User: How does an antibody grip a site where exposed aromatic rings sit among lysines, histidines and free backbone groups? The target is the delta subunit of Streptomyces sarcosine oxidase.

Target: MPDYIHCPNCPEKKPQPFSKVGPQEARFINEARGVQDGHGWWRCESRTPKGRCLWVQPHWRQAKGFSLPETFR

Starting Fv: VH: QVQLQQSGPRLVRPSQTLSLTCAISGDLGDPYYYHWSWIRQSPSRGLEWLGRTFLYYGWQNDYAVSVKSRITVNPDTSRNQFTLQLNSVTPEDTALYYCARKHTSLLYFDIWGQGTLVTVSS VL: QSALTQPASVSGSPGQSITISCTGTSSDLGEYTDVSWYQQHPDKAPKVLLYEDSKRPSGVSSRFSGSKSGNTASLTISGLQAEDQADYHCSSYDEEDGIVFGGGTKLTVL

A model of the two together, with the target as the first chain:
């Protein structure tokens, strides 16, 4: 069940659907941030003509969020 | 200031459909930022979130897994209301039913209806 | 599927502090899940006390504080007062089940 959160990467002002990351995103987050529970992070599921949004964050901690590499589109 | 006022029958027979209405009054704000939920409370199960209706490119629904096969939550924008229908009820559905509002940026319900005690019995 | 576990009851004397625990799993109560706490007096709807584990909405006394470690969140009430006698519920968000609640804790002020 997605949660609906404001996404800093998306130009729309309305909340976007966020879902928990998959294993590949989780592994990348663990390496990039030096954490072990990247599986608990959420990804914006908004879609653009280029593909899926790249933004990931801890559920309620948007300030800790970042954009995944383009390979995750 | 937003208020939620509930209405509906308090006694329902087993196998029938439980139906409740939540009327919304006051300044509704930006409709994309608020989700409208039904939550029930019983001594044996405590508080249980049942489902929500919300606006995202049209009206959408999400339902708790435990009731997903039996529940419908419908918005009625012409009357500023939303409804609960729970099909095929049993005595285990006896509970105090609340409607509640939640802002999408926060993980809590800030406005609740007054509650409706629904008894399911023969 | 997942229910948060709270003690059924706790008690304390006026002026003392008490702590109510809320335990879940890594899927519904962990480092990256938000925990909210509600106070509920008899015959009334729940009212939020804390959100995002420890933040207080405007109008909530600083006597209410929260923390989270591992899969356990805690609500601490300091300087107990008679009006604190109520039921207390924890809540979080599970991707499968949506919003989930603990079983509730009845606080008695003796």
């Amino acid at each position: 069940m997605p949660d609906y959160i404001h996404c800093p990467n998306c130009p729309e002002k309305k909340p976007q659907p966020f879902s928990k990351v998959g294993p590949q995103e989780a592994r990348f987050i663990n390496e990039a941030r030096g954490v072990q529970d990247g599986h608990g992070w959420w990804r914006c599921e908004s879609r653009t003509p280029k593909g899926r949004c790249l933004w990931v964050q801890p559920h309620w901690r948007q300030a800790k969020g970042f954009s995944l590499p383009e390979t995750f589109r | 200031q937003v208020q939620l006022q509930q209405s509906g029958p308090r006694l329902v027979r087993p196998s029938q459909t439980l139906s409740l209405t939540c009327a919304i009054s006051g300044d509704l704000g930006d409709p994309y930022y608020y989700h409208w939920s039904w939550i029930r409370q019983s001594p044996s199960r405590g508080l249980e979130w049942l489902g929500r209706t919300f606006l995202y490119y049209g009206w959408q629904n999400d339902y708790a897994v435990s009731v997903k096969s039996r529940i419908t939550v419908n918005p009625d924008t012409s009357r500023n209301q939303f409804t609960l229908q729970l099909n095929s009820v049993t005595p285990e559905d006896t509970a105090l039913y609340y409607c509640a509002r939640k802002h999408t940026s926060l993980l809590y319900f800030d406005i609740w209806g007054q509650g409706t005690l629904v008894t399911v019995s023969s | 599927q997942s229910a948060l576990t709270q003690p059924a009851s706790v008690s304390g004397s006026p002026g003392q502090s008490i702590t109510i625990s809320c335990t879940g799993t890594s899927s519904d109560l962990g480092e990256y899940t938000d925990v909210s706490w509600y106070q509920q007096h008899p015959d009334k709807a729940p009212k939020v006390l804390l959100y995002e584990d420890s933040k207080r909405p405007s109008g909530v006394s600083s006597r209410f504080s929260g923390s989270k470690s591992g899969n356990t969140a805690s609500l601490t009430i300091s300087g107990l007062q008679a009006e604190d006698q109520a039921d207390y519920h924890c809540s979080s968000y599970d991707e499968e089940d949506g919003i989930v609640f603990g079983g509730g804790t009845k606080l008695t002020v003796l």

Model: It has to cover the rings while finding partners for the polar groups it takes out of water. All structures and outcomes here are computed, with no experiment behind them.

Numbering is sequential along each chain. H: and L: mark the binder's heavy and light chains, and unprefixed residues, such as histidine H6, are the target's. Initially, heavy-chain aromatics cover Y4 and the stretch from K14 to P17, while the light chain meets K20, D37, W42, H59 and W60.

User: True or false: H:F54D + L:D34Y would boost affinity.

Model: False; predicted affinity drops sharply. H:F54 originally lies against Y4, and L:D34 hydrogen-bonds to W60. The variant has no reliable placement. Putting a charge beside Y4 or crowding W60 could each be responsible.

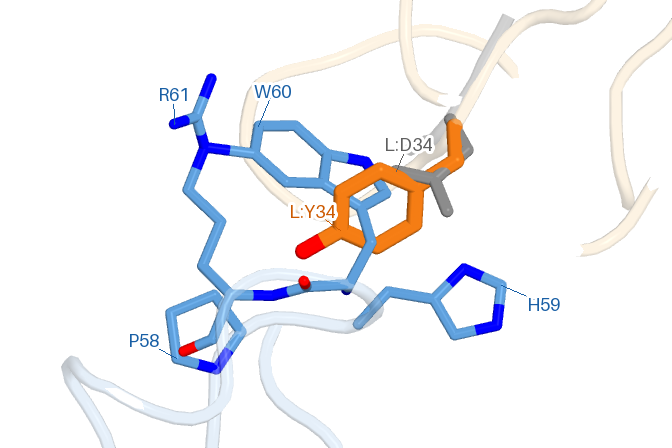
L:D34Y is overlaid on the baseline pose near H59, W60 and R61, with the old side chain gray, the new one orange and target residues blue. Only one of the repeated predictions is pictured each time, with dashes for its possible hydrogen bonds; the text counts only contacts that most of the models share.

User: Does H:Y32E + L:T33N weaken or strengthen the association?

Model: It weakens it, as modelled. H:Y32 rests on K14 beforehand, and L:T33 only grazes H59. The new contacts are uncertain, but glutamate's charge may be a poor exchange for a ring along lysine's hydrocarbon stem.

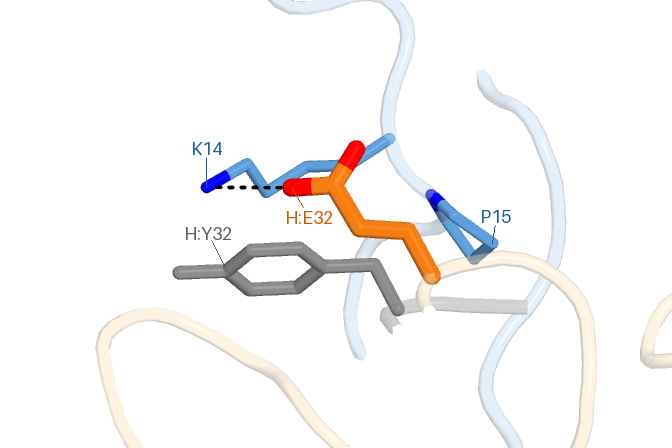
H:Y32E is shown with K14 and P15.

User: Is H:Q60L + L:E31D a gain or a loss for binding?

Model: A predicted gain, and it becomes the baseline. H:L60 brushes Y4, where glutamine has no consistent contact. L:D31 settles against D37, though their like charges remain close. Elsewhere, H:Y33 switches its hydrogen bond from the K13 backbone to H6, and the H:T104 backbone bonds to W60. Neither substitution can be credited alone.

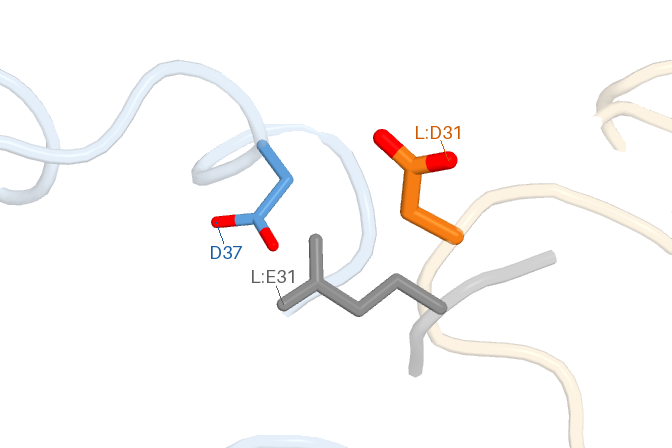
L:E31D is shown beside D37.

User: Is binding better after H:S105N, or not?

Model: Better, by prediction, and the substitution is kept. In this CDR-H3 position serine merely skims W60, whereas asparagine lies against H6 and hydrogen-bonds to its backbone and side chain. The longer amide, both donor and acceptor, seems well matched to that spot. H:D30 also gains a salt bridge to K13 and the H:Y32 backbone bonds to H6, while H:Y33 loses its H6 bond.

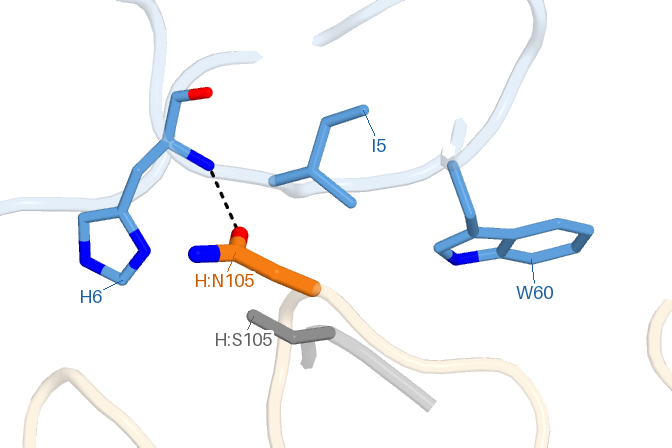
H:S105N is shown with I5, H6 and W60.

User: Tag H:Y32V + H:Y56F + H:Y57H as better, worse or tie.

Model: Worse, by a large predicted margin. All these tyrosines touch K14, with H:Y32 also covering K13 and P15, and H:Y56 reaching Y4, P15 and P17. No dependable pose emerges, perhaps because their shared aromatic cover is disrupted.

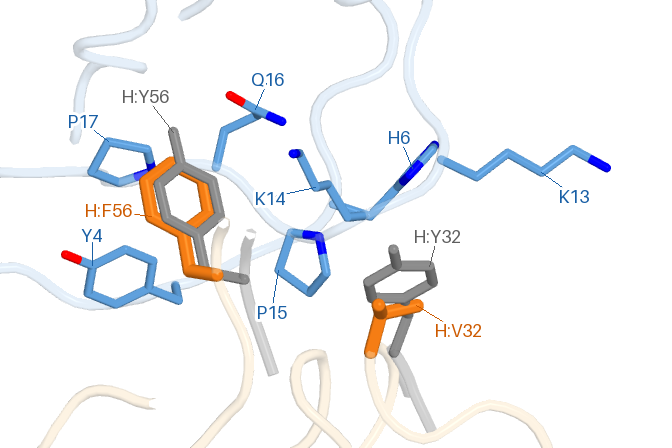
H:Y56F + H:Y32V is shown with Y4, H6 and K13 through P17.

User: True or false: H:N105F + L:E95Y would raise affinity.

Model: False; computed affinity falls steeply, and the new contacts are unresolved. Phenylalanine cannot reproduce asparagine's side-chain hydrogen bonds to H6, and tyrosine removes a negative charge beside K20. Either could hurt.

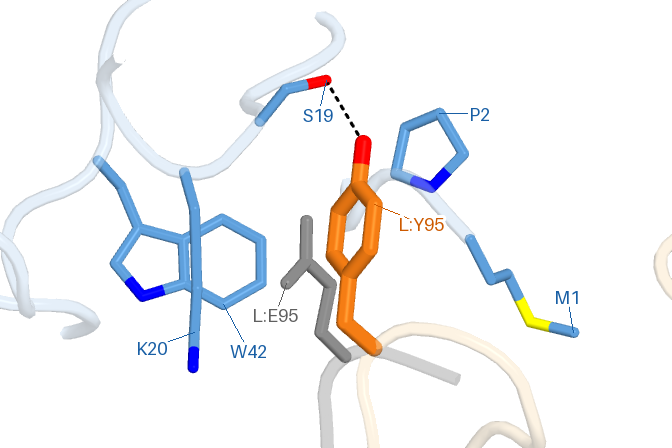
L:E95Y is shown with M1, K20 and W42.

User: Does H:T104S + L:D53V + L:E95Y weaken or strengthen the association?

Model: It weakens it in the prediction. H:S104 meets P15 and W60 instead of bonding to H6 as threonine does, and L:V53 forfeits a salt bridge to R61. L:Y95 keeps the backbone bond to M1 and lies against K20 and W42, so the lost polar contacts look the likelier cause.

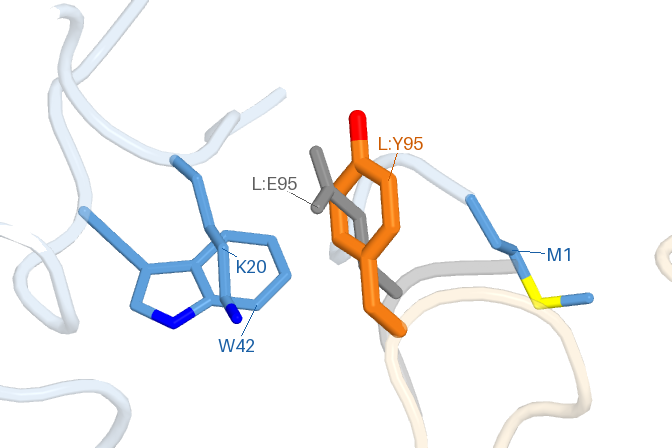
L:E95Y appears alongside M1, K20 and W42.

User: In your view, is H:N105S + H:L106K + H:L107N a gain or a loss?

Model: A large predicted loss. Serine gives up the H6 bonds, and H:K106, like leucine, hardly reaches W60. H:N107 keeps leucine's contact with W60 and adds a hydrogen bond, apparently too little to compensate.

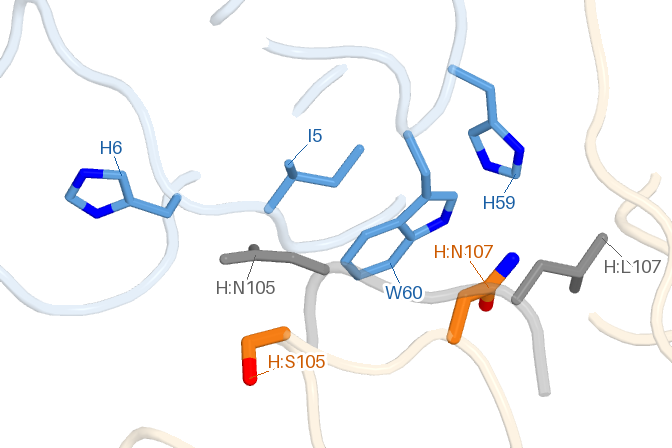
H:N105S + H:L107N is shown with I5, H6, H59 and W60.

User: Is binding better after H:N105S + H:L106E + H:L107N, or not?

Model: No, it is predicted to be worse. H:S105 again lacks the H6 bonds, while H:N107 stays on W60. The milder loss suggests that glutamate is tolerated better than lysine at H:106, possibly because of the site's positive charges. Both only graze W60, so direct contacts do not explain the difference.

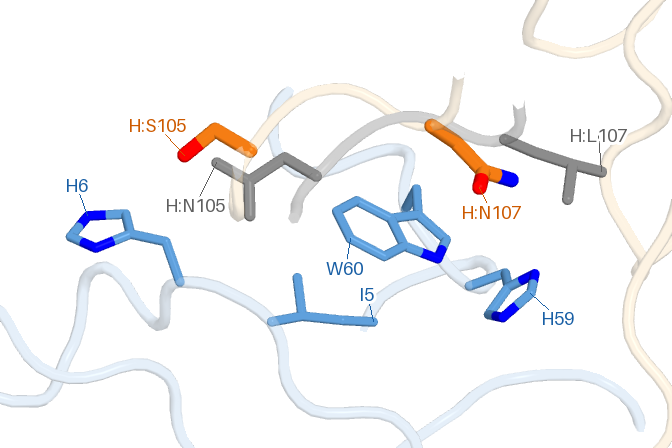
H:N105S + H:L107N appears beside I5, H6, H59 and W60.

User: Tag H:Y33H + L:Y93E + L:D97L as better, worse or tie.

Model: Far worse, as computed, with no trustworthy pose. In the baseline H:Y33 touches H6, L:D97 skims M1, and L:Y93 nestles among D3, W42, H59 and W60. Replacing that last ring with a carboxylate near D3 is a plausible cause, though it is not isolated.

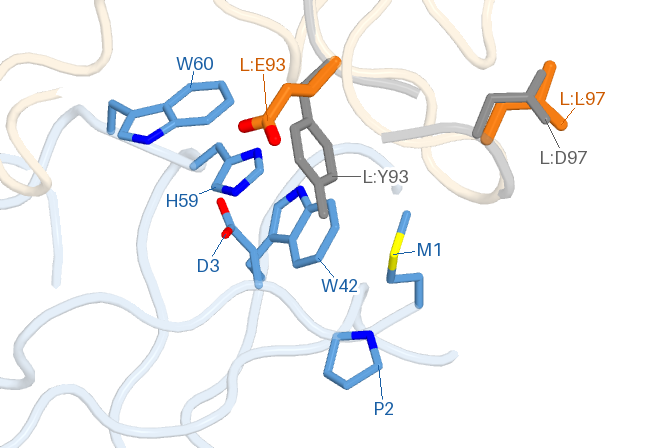
L:Y93E + L:D97L is overlaid on the baseline pose near M1, D3, W42, H59 and W60.

User: True or false: H:T104V would boost affinity.

Model: False; predicted affinity goes down. Valine has threonine's shape without its hydroxyl, and it leaves H6 for P15 and a backbone bond to W60. The H:D30 salt bridge and the H:Y32 bond to H6 also disappear. In this baseline, the hydroxyl may help hold the loop against H6.

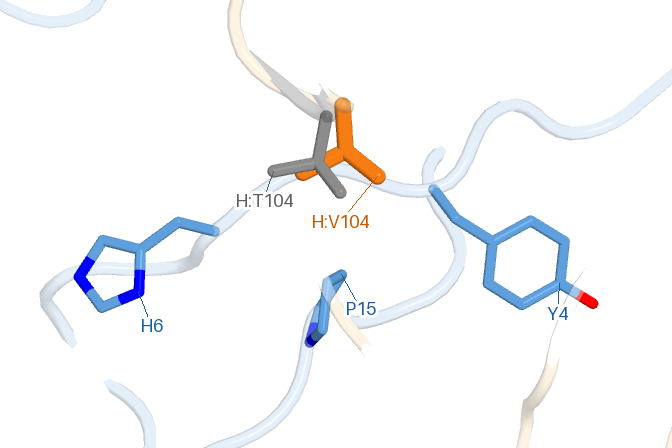
H:T104V is shown with Y4, H6 and P15.

User: Does H:K102Y + H:T104V + L:Y93R weaken or strengthen the association?

Model: It greatly weakens the modelled association, leaving the pose uncertain. Besides removing the hydroxyl that bonds to H6, it puts a ring where H:K102 skims W60 and takes one from between W42 and W60. The loss exceeds that of H:T104V alone, which implicates at least one of the other substitutions.

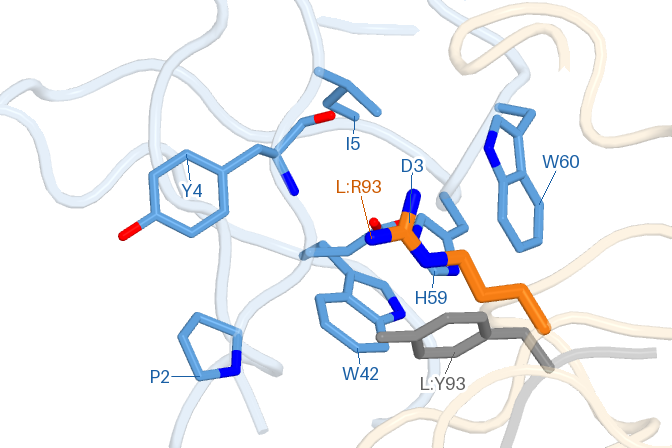
L:Y93R is overlaid on the baseline pose near D3, W42, H59 and W60.

User: Is H:Y56D + L:E96R + L:D97P a gain or a loss?

Model: A heavy predicted loss, with no reliable structure. Aspartate is probably too short to span Y4, K14, P15 and P17 as H:Y56 does. The light-chain residues scarcely reach M1 beforehand, though proline could distort their loop.

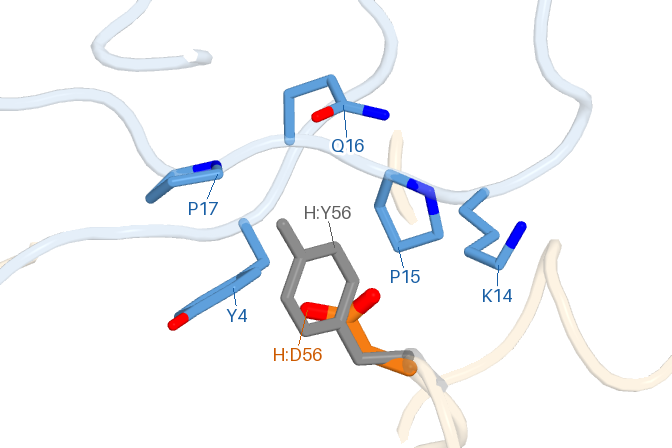
H:Y56D is overlaid on the baseline pose near Y4 and K14 through P17.

User: Is binding better after H:L55V + H:T104N + H:N105F, or not?

Model: No, it is expected to be much worse. H:L55 only brushes P15, but H:T104 and H:N105 both hydrogen-bond to H6. The new contacts cannot be assigned; bulky phenylalanine at this polar spot is again a suspect.

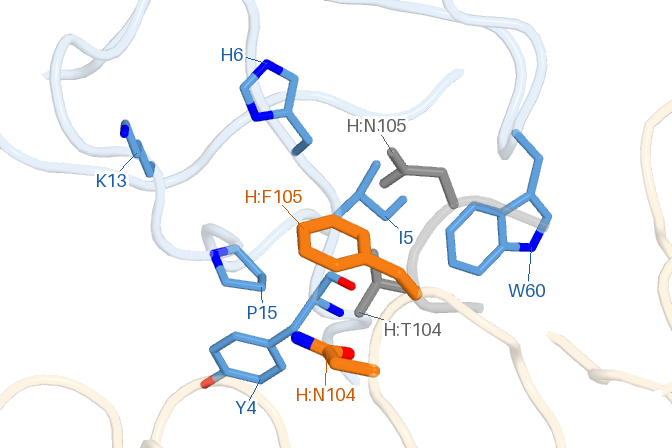
H:T104N + H:N105F is shown with I5, H6, P15 and W60.

User: Tag H:N105S + H:L107N as better, worse or tie.

Model: Worse, by prediction. H:N107 preserves contact with W60, while H:S105 loses H6, the likely cost. With H:L106 intact, the result resembles the glutamate version, suggesting that lysine there carries an extra penalty.

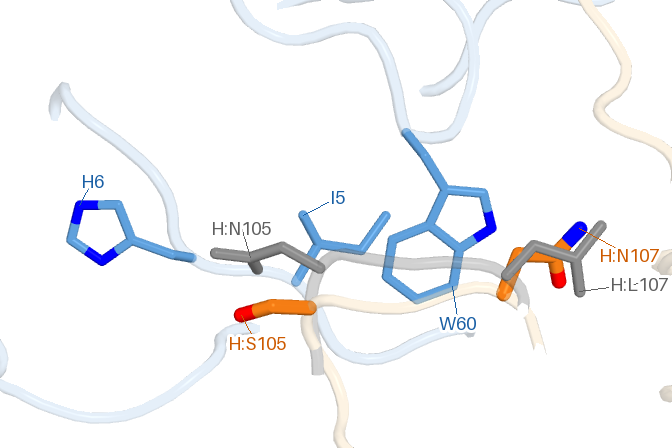
H:N105S + H:L107N is shown near I5, H6 and W60.

User: True or false: H:L107P would raise affinity.

Model: False; predicted affinity stays about level, so the baseline stands. Proline supplies a nonpolar surface to W60, as leucine does. The H:D30 salt bridge and the H:Y32 bond to H6 vanish here too, so their loss alone probably does not explain the earlier setbacks.

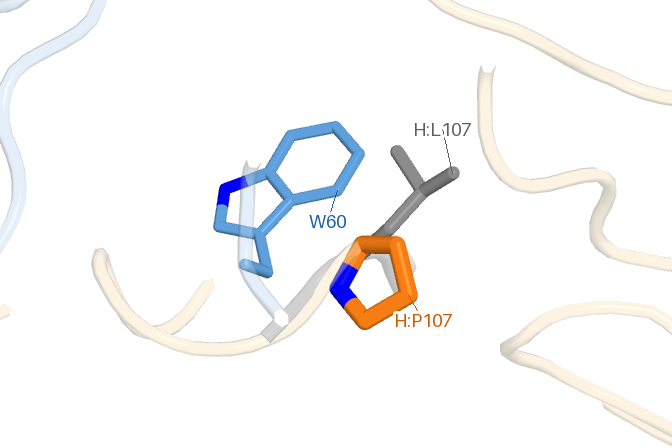
H:L107P is shown beside W60.

User: Does H:Y56R + H:T104V + H:L107P weaken or strengthen the association?

Model: It strengthens it, as modelled, and becomes the baseline. H:R56 retains tyrosine's contacts with Y4, K14 and P17 and adds hydrogen bonds to Q16 and the P15 backbone, as suits a long stem with a polar tip. H:V104 stays on H6 without threonine's hydrogen bond, and H:P107 stays on W60. Since valine alone loses and proline alone ties, arginine is the likely contributor, though the substitutions may depend on one another.

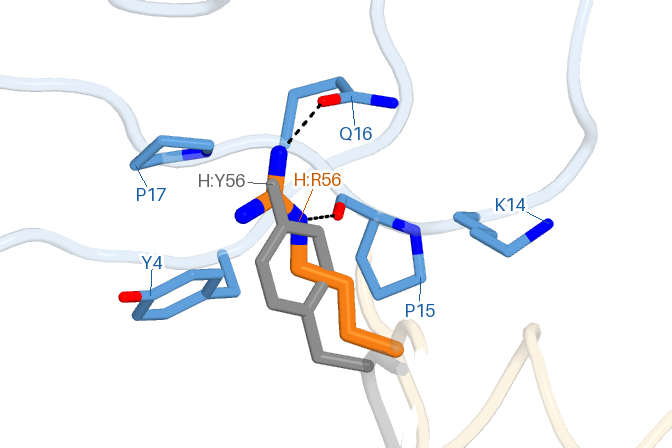
H:Y56R is shown with Y4, K14, P15, Q16 and P17.

User: Is H:Y33D + L:T33D + L:D97R a gain or a loss?

Model: A predicted gain, and it is carried forward. H:D33 hydrogen-bonds to H6, which tyrosine simply leans on. L:D33 bonds to H59, where threonine has no stable contact. L:R97, like aspartate, only grazes M1. Pairing carboxylates with histidines plausibly outweighs the loss of H:N105's bond to the H6 side chain, but no substitution is isolated.

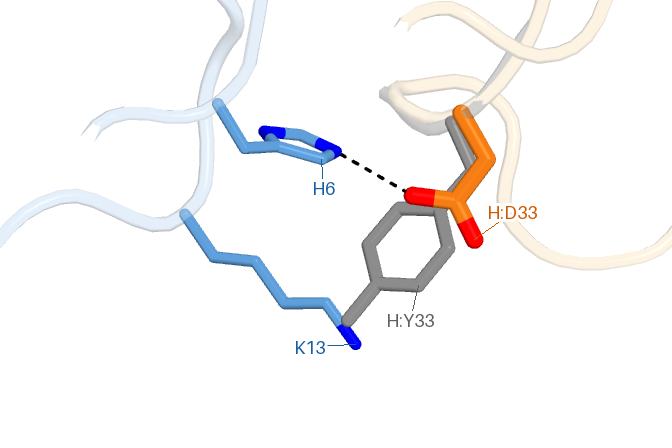
H:Y33D is shown with H6 and K13.

User: Which design is best overall?

Model: The one combining H:Y33D + H:Y56R + H:Q60L + H:T104V + H:S105N + H:L107P + L:E31D + L:T33D + L:D97R. It is predicted to bind far better than the start, with a confidently modelled interface.

Final Fv: VH: QVQLQQSGPRLVRPSQTLSLTCAISGDLGDPYDYHWSWIRQSPSRGLEWLGRTFLRYGWLNDYAVSVKSRITVNPDTSRNQFTLQLNSVTPEDTALYYCARKHVNLPYFDIWGQGTLVTVSS VL: QSALTQPASVSGSPGQSITISCTGTSSDLGDYDDVSWYQQHPDKAPKVLLYEDSKRPSGVSSRFSGSKSGNTASLTISGLQAEDQADYHCSSYDEERGIVFGGGTKLTVL

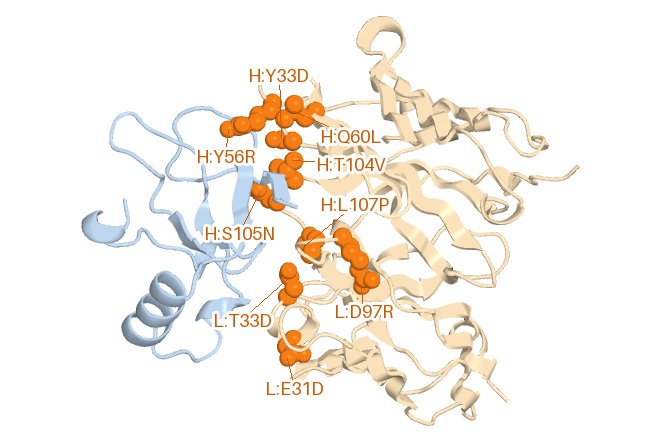
The final complex shows the target in pale blue and the binder in pale orange, with side chains that differ from the start as orange spheres.

User: What does this target want from a binder?

Model: The predictions favor compact hydrogen-bonding partners for its histidines. The clearest case is asparagine at H:105, which reaches the H6 backbone. Aspartates at H:33 and L:33, facing H6 and H59, are favored as part of a combination.

They also favor retaining aromatic cover: H:Y32 and H:Y57 around K14, H:F54 on Y4, and L:Y93 among W42, H59 and W60. H:56 suits a long side chain such as arginine that can both pack and donate hydrogen bonds. H:107 accepts leucine or proline against W60. Acidic L:D34, L:E52 and L:D53 pair with R61, while L:E95 holds M1 and K20.

The predictions argue against serine or phenylalanine at H:105, lysine at H:106, and trading interface rings for short acids at H:32, H:54 or H:56 or for either charge at L:93, although most of that evidence comes from combined substitutions. At H:104 context matters: valine is unfavorable alone, yet is accommodated alongside H:R56 and H:P107.